# A minibinder for the co-chaperone YbbN, side chain by side chain

Our target is the co-chaperone YbbN from Micrococcaceae: MSNTEPAAASSRGAVDLSGLGAQNPQDAQVPGAEHAPAAPGGPPPPAAEGATWAASVNQQEFTQLVQVSNTAPVVVSLGTGASPASAKLDATLRELIDGYAGRLVLALVDTDREPAIAQAFRVQQVPAVVALLNGQPVPLFQGDAAPEQIASLLQELLQLGVQHGVTGTVPPFGAPQAEQPVPPLHQEAMDAIDAGDYAGAIAAYRKALAEKPNDDDAQTGLQHVELLQRTAFSDLDSARKAAADNPEGIDEQLAVADLDVLGGHVEDAFARLVSLVGRTAGEDRERVRARLVSLYAVVGAQDERVVKSRQKLARVLF

And here is our starting minibinder, 66 residues long: SSPSPYPFQAALKVLEIDARIDSGKPMSEEERERYIRMLEKIREKYKDDPELVEIVDKLLEELRAQ

Let's look at the site. The target offers helical stretches around Q59 to V66 and A116 to F121, with R122 in the adjoining loop. It also presents strand residues, including Q136, P137 and P139, and a further helical patch at D194 and A195.

Every structure and outcome I describe is a computed prediction, and none comes from an experiment. A script chooses the substitutions, and each variant is built on the running best and compared with it. We begin from a design that cannot be reliably placed on the target.

## Along the binder's first helix

We start with D18V, and the predicted interaction loses strength against the running best. Valine replaces a negative charge with a branched hydrocarbon that is only a modest helix former. Neither design has a trustworthy placement, so we have no contacts to explain the loss. We keep D18.

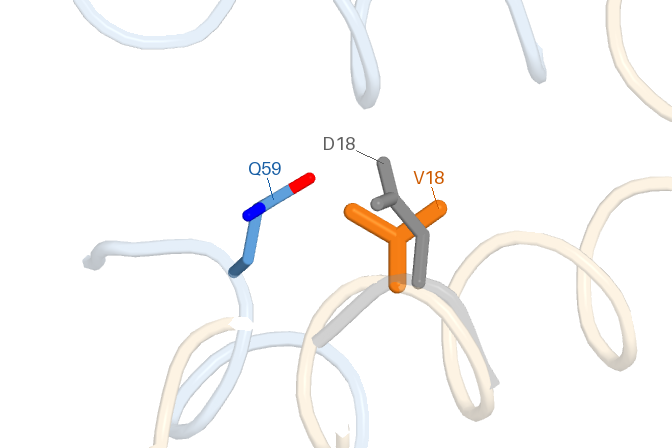
D18V beside target Q59, with the old side chain in gray, the new one in orange and the target in blue. In every panel, a dashed line is a polar contact in that particular model; the text counts only contacts that most of the models share.

Next door, we try A19N. Binding-wise, this variant is predicted to be improved. With alanine there is no dependable pose, but now we have one: the asparagine hydrogen bonds to target Q59 and T63 and rests against Q59 and Q60. An amide can both donate and accept hydrogen bonds, which plausibly suits this polar patch. A19N joins the running best.

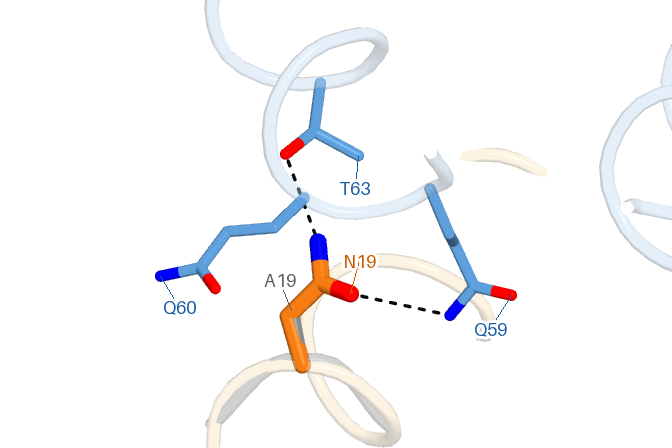
A19N with target Q59, Q60 and T63.

Now take L15R and I21G together. The computed verdict is greatly reduced binding. Binder L15 lies against target Q59, F62 and A116, while I21 only grazes target R310, and after the substitutions the placement becomes uncertain. Arginine may bring a charge into a partly nonpolar patch, and glycine may loosen the helix, but we cannot separate the two. Both are discarded.

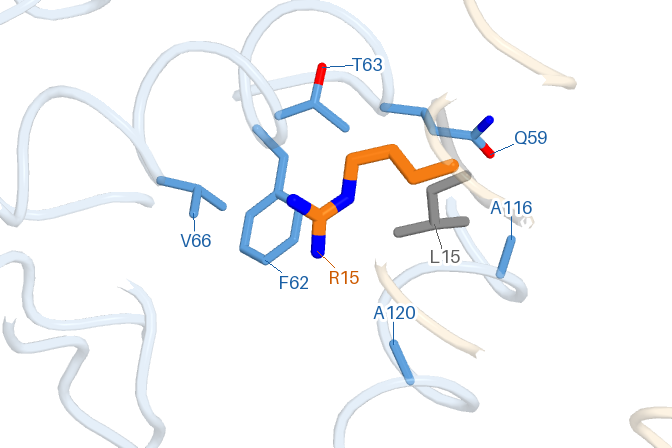
L15R with target Q59, F62, T63, V66, A116 and A120.

Given R20A, the variant is expected to roughly equal the running best in binding the target. The arginine forms a salt bridge with target D216, and alanine finds no lasting partner. The binder also shifts, and its Y6 loses contact with target R122. Apparently those contacts add little, or the new pose makes up for them. We stay with R20.

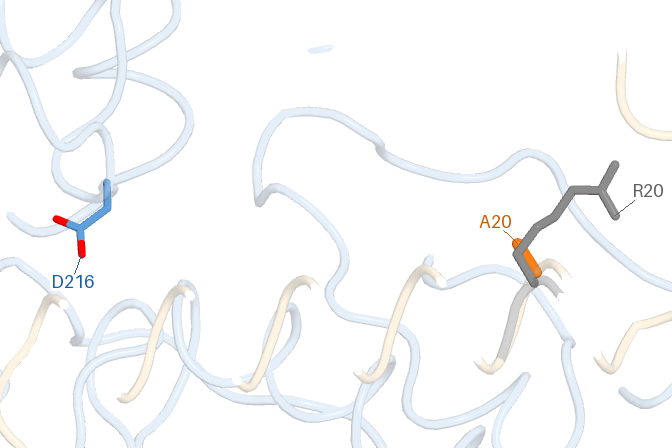
R20A with target D216.

## Around target R122 and Q119

Relative to the running best, Y6E greatly strengthens the modelled association with the target. The tyrosine hydrogen bonds to the backbone of target A120 and leans on R122, whereas the glutamate holds no steady contact, and the pose moves. So the contacts alone don't explain the gain. Perhaps removing a bulky ring lets the helix settle more favorably. We carry Y6E forward.

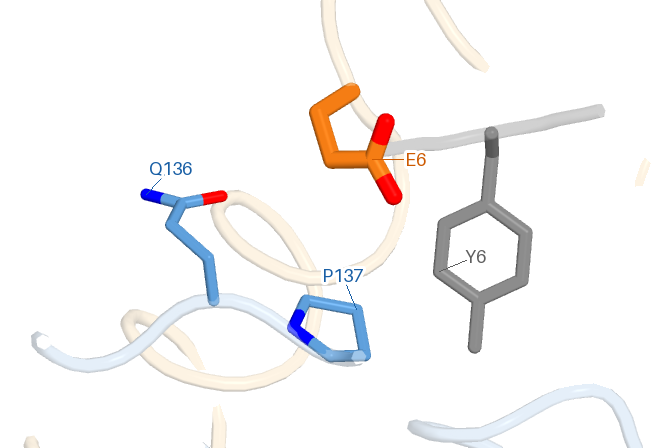
Y6E with target Q136 and P137.

On the binder's third helix we try L52K, and its predicted affinity trails that of the running best by a wide margin. Leucine sits against target Q119. Lysine, in a shifted pose, puts its positive charge near that of target R122. Repulsion is a reasonable inference, possibly along with the loss of leucine's packing. L52 stays.

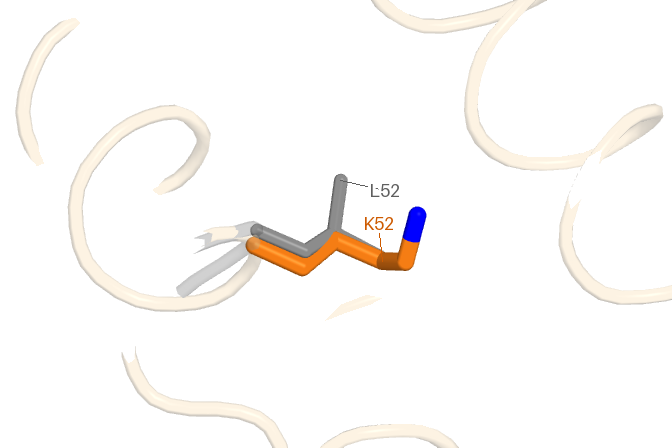
L52K, with no target residue near enough to be drawn.

## The target's strand residues and its Q59 patch

Our next variant pairs P5N with E54R, and its computed interaction gains strength over the running best. Proline has no stable contact with the target, but the asparagine meets target Q136 as the pose adjusts. Binder position 54 has no steady partner with either side chain. It is tempting to credit the new contact, yet the charge reversal could act indirectly, and this variant isolates neither. Both substitutions go forward.

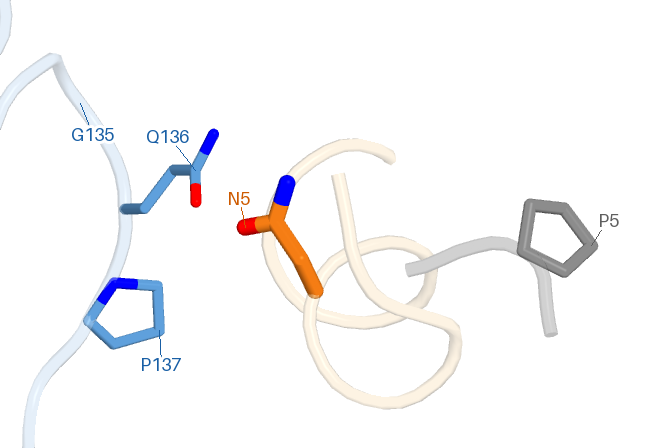
P5N with target G135, Q136 and P137.

We return to binder position 19 with N19L. In the prediction, binding is severely impaired. Asparagine's hydrogen bonds to target Q59 and T63 are beyond leucine's chemistry, and the binder can no longer be placed with confidence. The two side chains are similar in size, which suggests that the polar amide is what matters here. We keep N19.

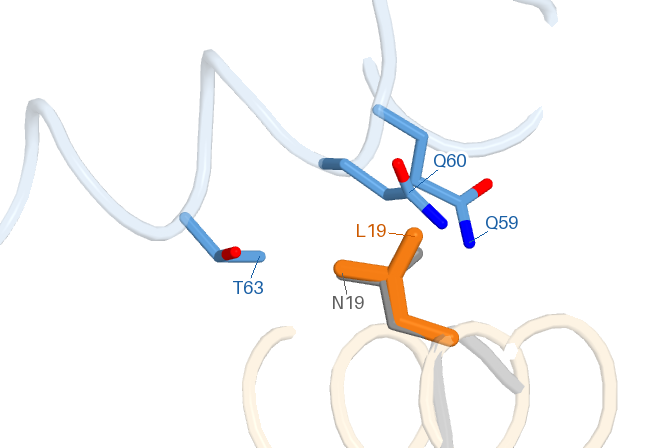
N19L with target Q59, Q60 and T63.

Near the binder's amino terminus, we combine S2N and S4I. The predicted verdict is improved binding. Neither serine engages the target consistently, and nor does the new N2. The isoleucine, however, settles against target P137 and P139 in a shifted pose. Proline rings offer nonpolar surface to a branched hydrocarbon, so I4 is a plausible contributor, although it is not tested alone. Both substitutions enter the running best.

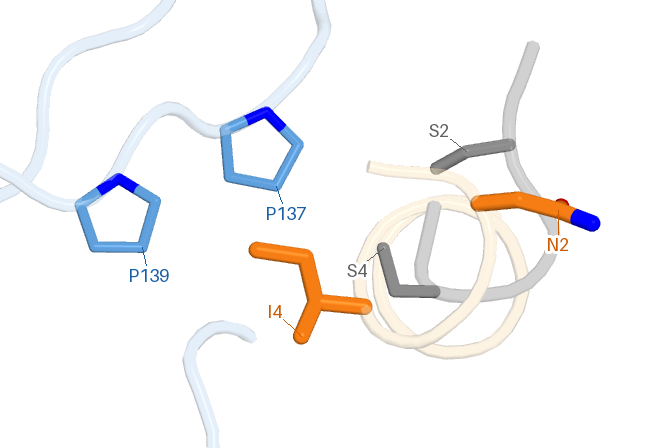
S4I and S2N with target P137 and P139.

Given N19V, the variant is expected to fall short of the running best in binding the target. Valine still touches target Q59 and Q60, but the hydrogen bonds to Q59 and T63 are gone. Notice that alanine, leucine and valine all fare worse than asparagine here. They differ in size and shape, so their shared inability to make side-chain hydrogen bonds is the simplest explanation. N19 stays again.

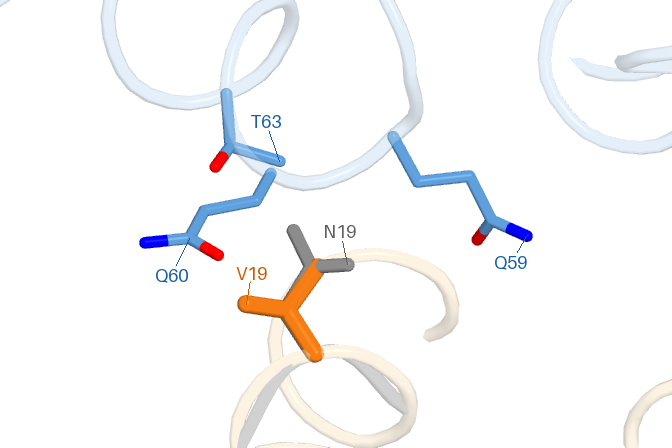
N19V with target Q59, Q60 and T63.

## The binder's second helix

Relative to the running best, E30A leaves the modelled association essentially unaltered. The pose moves, but neither glutamate nor alanine keeps a contact with the target, which fits a position that contributes little to the interface. We retain E30.

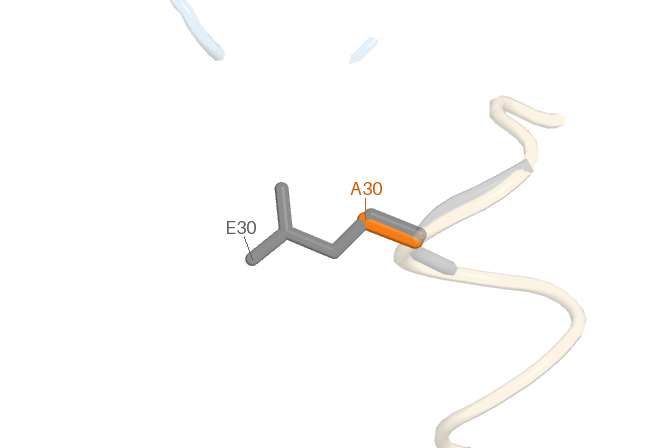
E30A, with no target residue close enough to show.

Then comes Y35F, whose predicted affinity about equals that of the running best. Tyrosine rests on target A195. Phenylalanine keeps the ring without the hydroxyl, and in its shifted pose that contact lapses. We can infer that this touch carries little weight. Y35 remains.

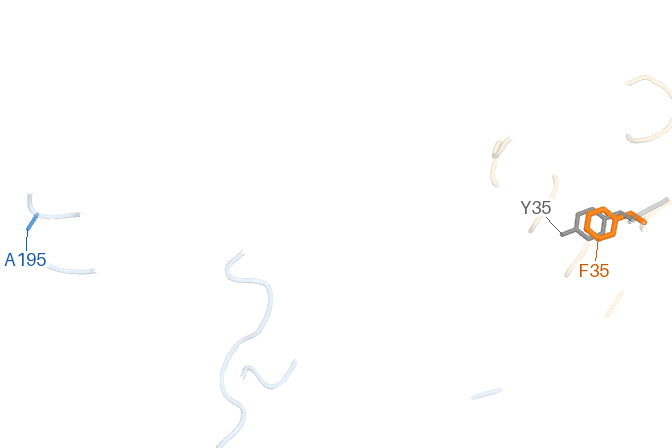
Y35F with target A195.

With K41R, the computed interaction keeps roughly the strength of the running best. Both side chains are positively charged, and neither holds on to the target, even though the pose changes. A conservative exchange without a partner probably has little to offer, and we keep K41.

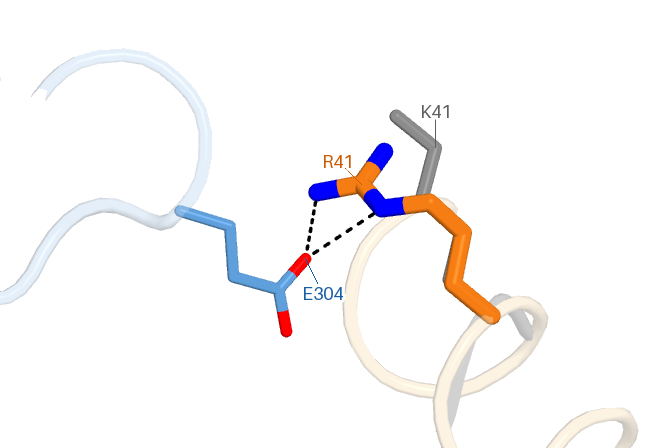
K41R with target E304.

## The binder's amino terminus

Now we try I4M together with N5D. Binding is predicted to be impaired. In the running best, binder I4 lies against target P137 and P139, and binder N5 against target Q136 and P137. In the variant, the pose shifts and neither replacement maintains a contact. Flexible methionine may fit the prolines less well, and charged aspartate may prefer water, but we cannot apportion the loss. Neither substitution is kept.

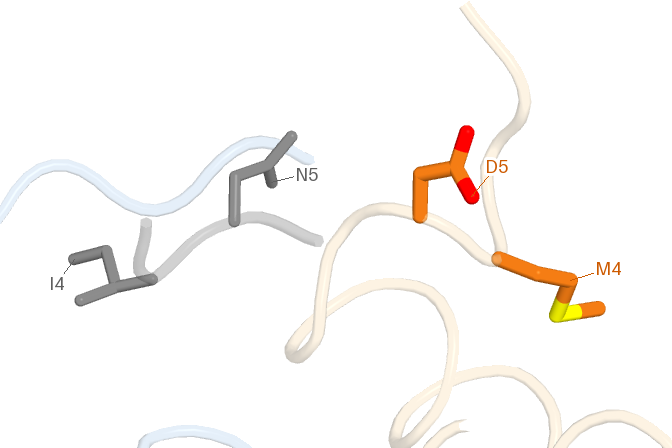
I4M and N5D, with no target residue within drawing range.

## The interface as a whole

The overall best design carries S2N, S4I, P5N, Y6E, A19N and E54R. It is predicted to bind far better than the start, and its interface is modelled with confidence.

Here is its sequence: SNPINEPFQAALKVLEIDNRIDSGKPMSEEERERYIRMLEKIREKYKDDPELVRIVDKLLEELRAQ

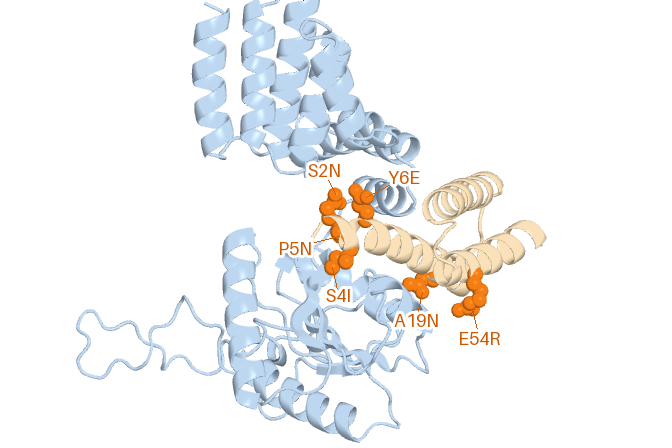
The whole final complex, with the target in pale blue, the binder in pale orange and the side chains that differ from the start as orange spheres.

So what does this target want? The predictions favor an interface carried mainly by the binder's first helix. The clearest preference is asparagine at position 19, hydrogen bonding to target Q59 and T63, with binder D18 also bonding to Q59. Nonpolar binder residues F8, A11, L12 and L15 cover the surface around target F62, V66, A116 and A120, although of these only L15 is varied, and never alone.

Against the target's strand residues, the predictions favor isoleucine at binder position 4 and asparagine at 5, on the evidence of paired substitutions. They also prefer glutamate to tyrosine at 6, and leucine at 52 beside target Q119. The substitutions tried at 20, 30, 35 and 41 matter little. For predicted binding, the things to avoid are a nonpolar side chain at 19, a positive charge at 52 near target R122, and the pairings of L15R with I21G and I4M with N5D.